Student: The target is a bacterial polymerase beta nucleotidyltransferase domain-containing protein: MNIDNLTRDSIKQEIVKCLSGEGEIRKIVIFGSFIKSCDPHDIDIAVFEDSADSYLTLALKYRQKMRLLSRRIPVDVFPLRTGVHEASFLVEVEKGEVIYEK

The starting binder is a nanobody: EVQLLESGGGEVQPGGSLRLSCAASGFTIIAYMESWYRQAPGKQREWVSTIFITGKTFYAESVKGRFTISRDNAKNTLYLQMSSLRAEDTAVYYCAKIGYTLEDFGNRYGVKIYWGQGTLVTVKP

Folding the sequences together gives this model.
């Protein structure tokens, strides 16, 4: 899929709109092919959170919140616990674009 | 105290292959993120590869196409298949898992990072 910059900005804003209402979310980062390629295959999103909920519970919740977007382009969401992942365990996420931060 | 144990390191000729393994001794870790790191003498530890519980994988540019991260859910074991090895791959390789133990069920710490002790990989010149 070939995506221009205006479409990219619209997708980023939609992700923030879908997720920013969740009180546990501290930061959202887009990374992977969406940032690196003009023809991305999917959207990879790191969601930094401070919830006590399990990874799978959070992943399912965030995926459901973005279900309409996922019908247009596959979205992979990765809940990442704040305070545990700050040691730069995923260089790809560090090279990503922060689209929300509270 | 929970520790991860790496194995499979050793000496190999350039172009050779090795398979590293990582498992918790006496514990089951429910990990949602598992990674390999390496540290060459005199250098900082660098990230090599990550696999998520969903099966999605990521690799450092320096190892793409040569290394494959995988896991065996039944054995709760993380693997790194290394091929086309080069001298610059010489390092101590560490595994890390982010998750919790079944015995640590429901504690207020929630999620922890567990590290291995490392296994040496030497690629001969």
């Amino acid at each position: 899929m070939n995506i221009d910059n205006l479409t990219r900005d619209s997708i980023k804003q939609e992700i923030v709109k879908c997720l920013s209402g969740e009180g546990e979310i501290r930061k959202i980062v887009i990374f992977g092919s969406f940032i690196k390629s003009c023809d991305p295959h999917d959207i990879d999103i790191a969601v930094f959170e401070d919830s006590a909920d399990s990874y799978l519970t959070l992943a399912l919740k965030y995926r459901q919140k973005m279900r309409l977007l996922s019908r247009r382009i596959p979205v992979d969401v990765f809940p990442l616990r704040t305070g545990v992942h700050e040691a730069s365990f995923l260089v790809e996420v560090e090279k990503g674009e922060v689209i929300y931060e509270k | 105290e929970v520790q991860l144990l790496e194995s499979g390191g050793g000496e190999v000729q350039p172009g050779g292959s090795l398979r590293l393994s990582c498992a918790a001794s006496g514990f089951t870790i429910i990990a949602y993120m598992e990674s390999w790191y390496r540290q060459a003498p005199g250098k900082q530890r660098e990230w090599v590869s990550t696999i998520f519980i969903t099966g999605k994988t990521f690799y450092a540019e320096s190892v793409k196409g040569r290394f494959t991260i995988s896991r065996d859910n039944a054995k709760n074991t993380l693997y790194l298949q290394m091929s086309s090895l080069r001298a610059e791959d010489t390092a101590v390789y560490y595994c890390a898992k982010i998750g919790y133990t079944l015995e640590d069920f429901g504690n207020r710490y929630g999620v922890k990072i567990y590290w291995g002790q490392g296994t040496l990989v030497t690629v001969k010149p």

Where do they meet?

Tutor: Binder aromatics cover target F31, Y55, F78, F89 and L90, while binder K56 forms salt bridges with target D42, D44 and D76. Numbering is sequential along each chain, not an antibody scheme. All structures and binding effects here are predictions, not experimental findings. Each step starts from the best design so far, the parent.

Student: Is the F58I variant predicted to bind worse than the parent?

Tutor: Yes, worse. F58 in CDR2 lies against target F31 and E92. With isoleucine, no reliable complex emerges, suggesting that a branched chain cannot replace the flat ring.

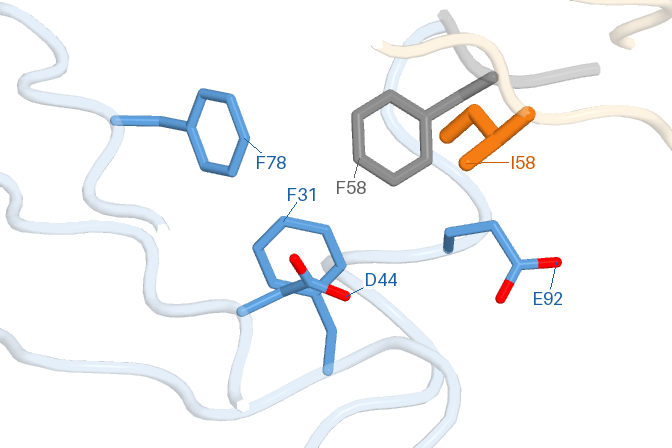
F58I, old side chain gray and new orange, with target F31, D44, F78 and E92 in blue. Only one of the repeated predictions is pictured each time, with dashes for its possible hydrogen bonds; only those that persist from model to model count as bonds in the text.

Student: Does T50Q weaken predicted binding?

Tutor: Yes, it does. T50 in CDR2 grazes target F89. The longer, polar glutamine may crowd that spot, though its placement is uncertain.

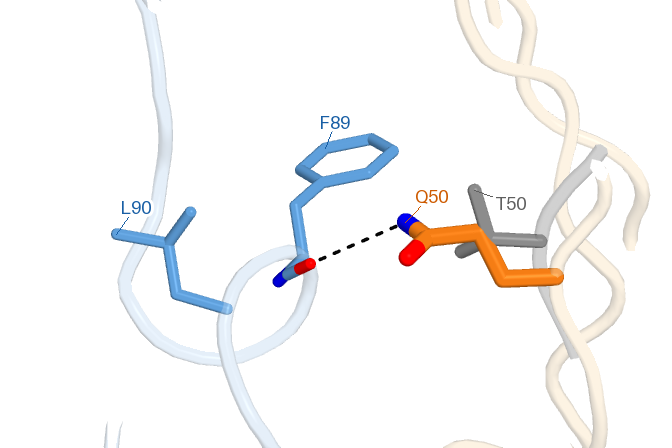
T50Q beside target F89 and L90.

Student: Does Y32P undermine what the parent does well?

Tutor: No, it is predicted to build on it, and becomes the parent. In CDR1, proline keeps contact with target Y55 but gives up tyrosine's hydrogen bond to target H85. The binder shifts, bringing its F52 against target F89. A stiffer loop may favor this seating.

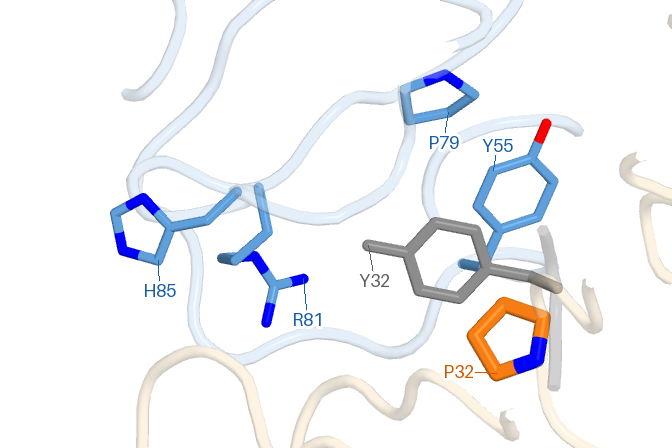
Y32P with target Y55, P79, R81 and H85.

Student: Tell me whether F58I/Y100E gains or loses affinity.

Tutor: It loses much predicted affinity. F58 now meets target F31, F78 and F89. Y100 in CDR3 rests on target Y55, R81 and V84, hydrogen-bonding to the target backbone. Without both rings, the binder cannot be placed reliably.

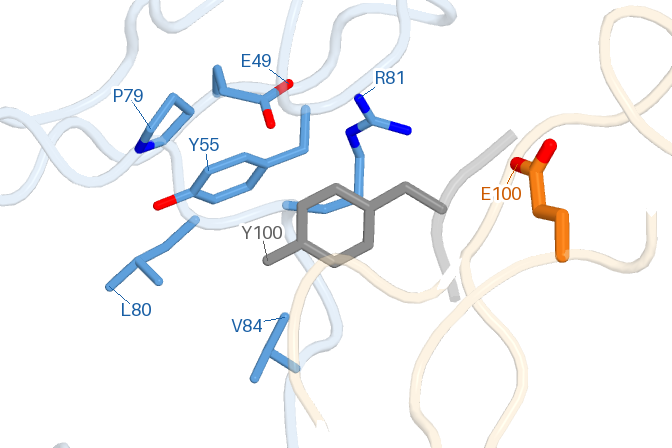
Y100E overlaid on the parent complex, near target Y55 and R81.

Student: With F58L/Y100V, what happens to binding?

Tutor: Predicted binding decreases sharply, with no convincing fit. Both replacements are hydrophobic, so greasiness alone seems insufficient to replace this pair of rings.

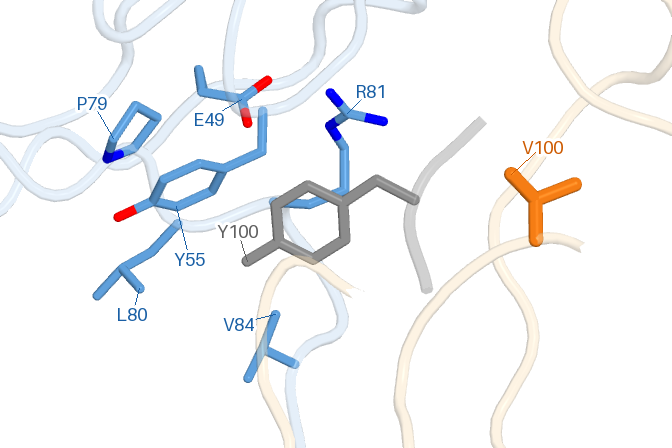
Y100V overlaid on the parent complex, near target Y55 and V84.

Student: How would G110T change the interaction?

Tutor: It would weaken it, by prediction. Neither residue at this CDR3 position holds the target steadily, but binder Y100 loses its hydrogen bond to target P79, and binder M33 and V111 also lose contacts. The effect looks indirect.

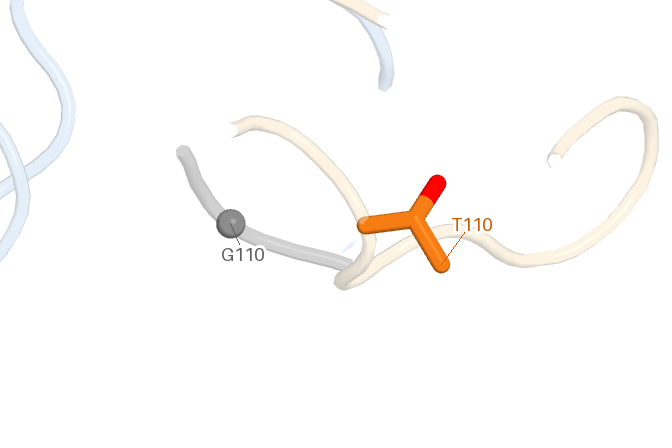
G110T, with no target residue close enough to draw.

Student: Is F58Y/Y100F worse at binding than the parent?

Tutor: Yes, far worse in the model, with no dependable arrangement. Both rings survive, but one gains a hydroxyl near the target's phenylalanines and the other loses its hydrogen-bonding group. Either could be costly.

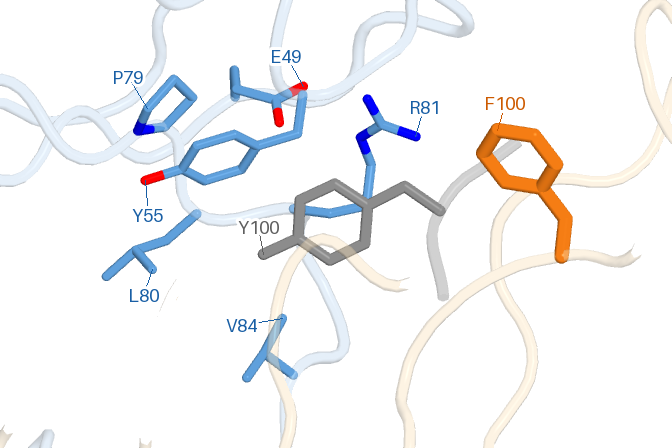
Y100F overlaid on the parent complex, near target P79 and R81.

Student: Does T54N/E103D/G110T weaken binding?

Tutor: No, it greatly strengthens predicted binding, and all three carry forward. Position 54 in CDR2 moves its light touch from target Y55 and L56 to D76 and F78, while 103 and 110 make no lasting contact. The binder resettles, its M33 reaching target L80 and its W47 target V91. No single change can take credit, and G110T hurts alone, so context appears to matter.

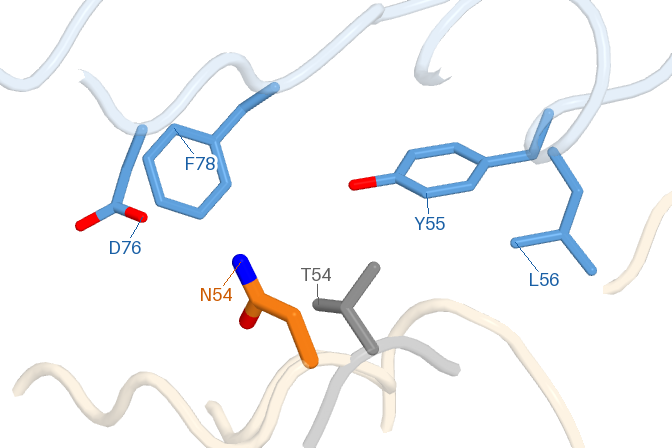
T54N with target Y55, L56, D76 and F78.

Student: Does N54M/K56F/V111Q undermine the parent's binding?

Tutor: Yes, severely, and the predicted placement becomes unreliable. Phenylalanine cannot replace K56's salt bridges to the target aspartates, a plausible cause. But N54 changes too, as does V111, which leans on target R81 and V84.

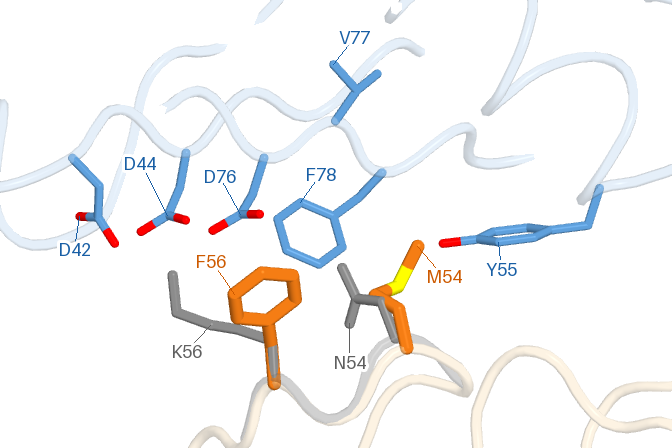
N54M/K56F overlaid on the parent complex, near target D42, D44 and D76.

Student: Does P32Y/I98V gain or lose affinity?

Tutor: It loses predicted affinity. Position 32 still meets target Y55, but the shorter valine in CDR3 leaves target F89 and only brushes V84. Lost reach or lost proline stiffness could be responsible.

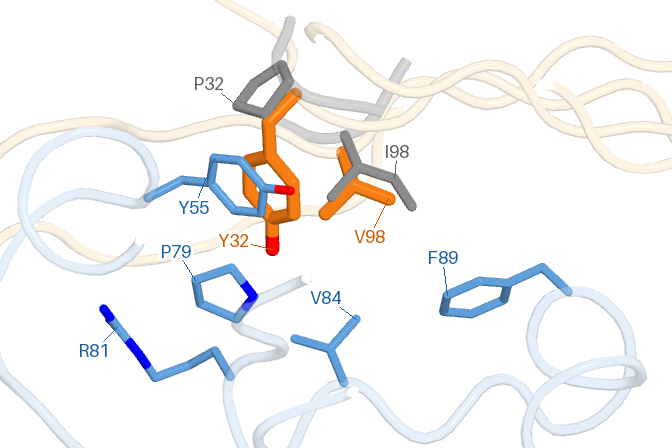
P32Y/I98V with target Y55, V84 and F89.

Student: What happens to binding with I30P/I98V?

Tutor: Computed binding drops steeply. Position 30 in CDR1 has no stable contact either way, and here valine keeps target F89. The contacts don't explain the loss.

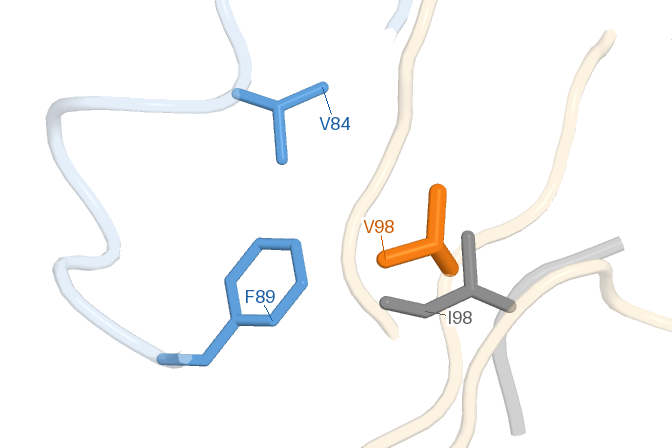
I98V beside target V84 and F89.

Student: How would F52W/I53L change the interaction?

Tutor: It is expected to weaken it greatly. These CDR2 positions keep target F78 and Y55 and add L80 and L56, while binder Y100 loses target S54. More contact need not mean a better fit.

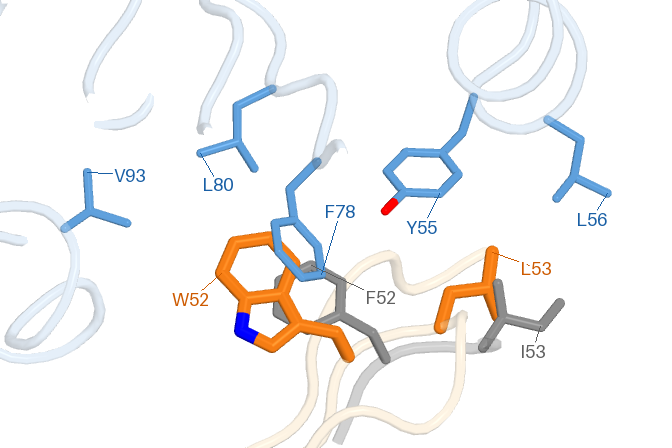
F52W/I53L with target Y55, L56, F78 and L80.

Student: Is L102Y/F105Y a worse binder than the parent?

Tutor: Yes, far worse by prediction. Neither original CDR3 residue engages steadily, and Y102 merely skims target S54. Binder R108 gains a salt bridge to target E49, but binder W47 loses target F89 and binder Y100 loses target S54, perhaps a poor trade.

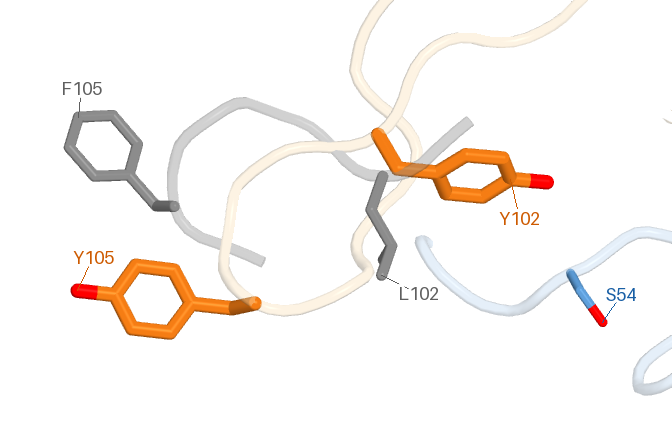
L102Y/F105Y with target S54.

Student: Does Y100V/R108Y weaken modelled binding?

Tutor: Yes, drastically, leaving no trustworthy complex. Y100 covers target S54, Y55 and R81, and R108 hydrogen-bonds to the backbone of target S51. Both CDR3 footholds may be disturbed.

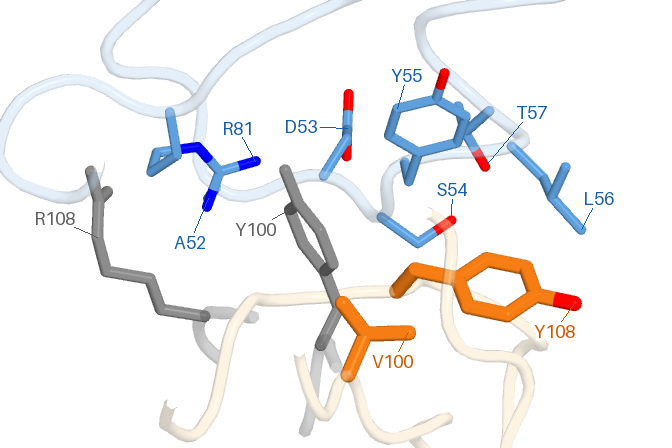
Y100V/R108Y overlaid on the parent complex, near target A52, Y55 and R81.

Student: Does Y109R undermine what the parent does well?

Tutor: Yes, predicted binding suffers badly. Y109 lies along target D53 and S54, its backbone hydrogen-bonding to target A52 and R81. Arginine only grazes R81, so the ring probably holds this stretch of CDR3 in position.

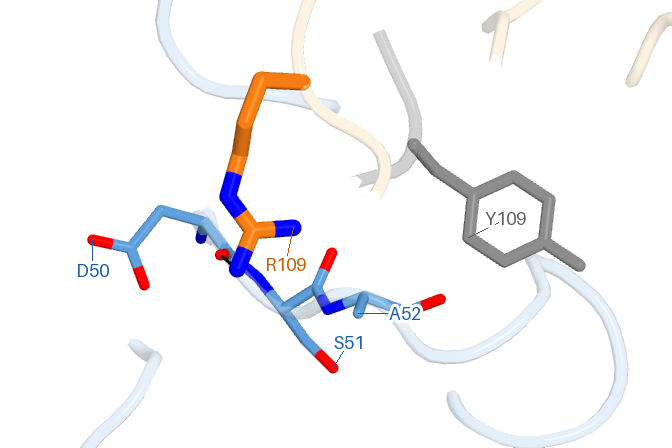
Y109R with target D50, S51 and A52.

Student: Tell me whether M33I/V111A gains or loses affinity.

Tutor: It gains predicted affinity and becomes the parent. Position 33 in CDR1 keeps target Y55 and trades L80 for F89. Alanine at 111 keeps target R81 but releases V84. Isoleucine may sit well between the two target rings, though its effect isn't isolated.

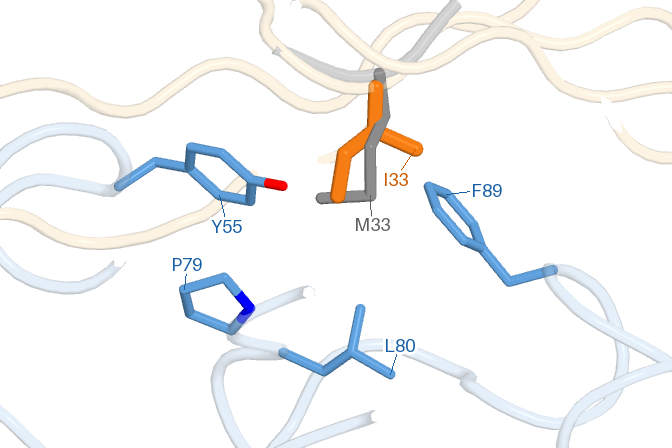
M33I with target Y55, L80 and F89.

Student: With K56Y/Y109Q, what happens to binding?

Tutor: Predicted binding falls heavily, and no clear docking remains. The pair removes both the charge facing the target aspartates and the ring along target D53 and S54. Either loss might suffice.

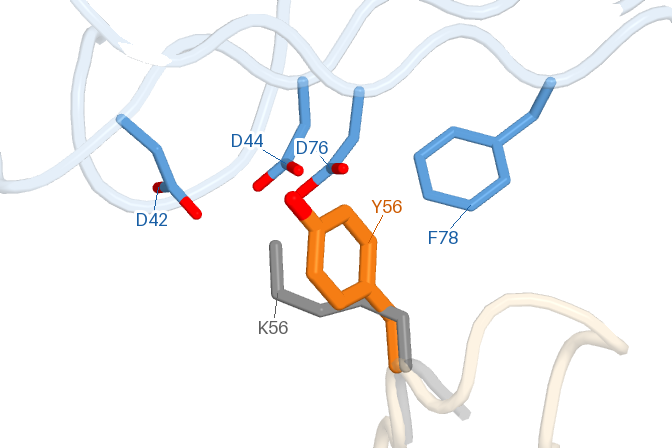
K56Y overlaid on the parent complex, near target D42, D44 and D76.

Student: How would N54H/F58Q change the interaction?

Tutor: It would weaken it greatly in the model, leaving the geometry uncertain. N54 touches the target only lightly, whereas F58 presses on target F31, F78 and E92. Polar glutamine probably suits that largely aromatic patch poorly.

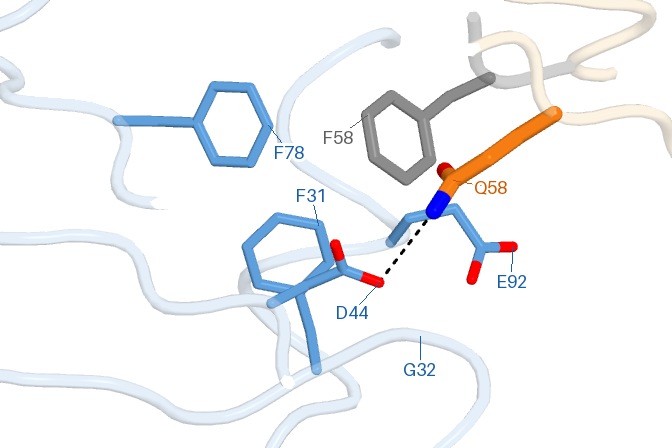
F58Q with target F31, F78 and E92.

Student: Is T110I/I113M worse at binding than the parent?

Tutor: No, it's predicted to be better, and is kept. Position 110 loses its faint touch on target R81, while methionine reaches target E86 where I113 has no steady partner. Binder Y37, W47 and I98 gain contacts with target E86, S88 and H85, respectively, suggesting a snugger hold on that loop.

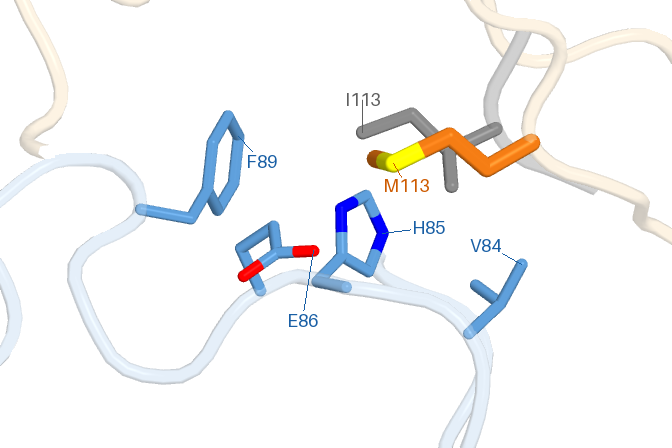
I113M with target V84, H85, E86 and F89.

Student: Which design ranks highest overall?

Tutor: The one carrying Y32P/M33I/T54N/E103D/G110I/V111A/I113M, predicted to bind far better than the start: EVQLLESGGGEVQPGGSLRLSCAASGFTIIAPIESWYRQAPGKQREWVSTIFINGKTFYAESVKGRFTISRDNAKNTLYLQMSSLRAEDTAVYYCAKIGYTLDDFGNRYIAKMYWGQGTLVTVKP

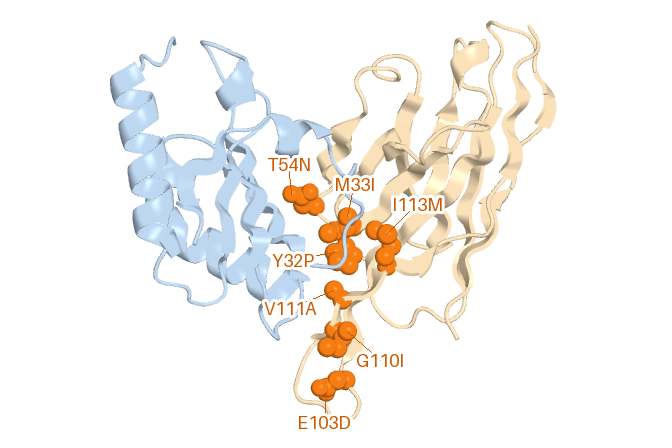
The final complex, target pale blue and binder pale orange, with side chains that differ from the start as orange spheres.

Student: What does this target want from a binder?

Tutor: The predictions favor positively charged K56 against the target's aspartates, and phenylalanines at binder 52 and 58 around target F78 and L90. In CDR3, they favor tyrosines at 100 and 109 along target A52 to Y55 and R81. In CDR1, they favor rigid P32 and hydrophobic I33 beside target Y55. Binder W47, small T50, I98 and M113 line the target loop around E86 and F89.

They disfavor replacing F58, even with tyrosine, putting glutamine at 50, removing K56's charge, exchanging Y100 or Y109, and F52W/I53L. Many of these preferences come from combined changes, so the clearest evidence concerns binder P32, T50, F58 and Y109.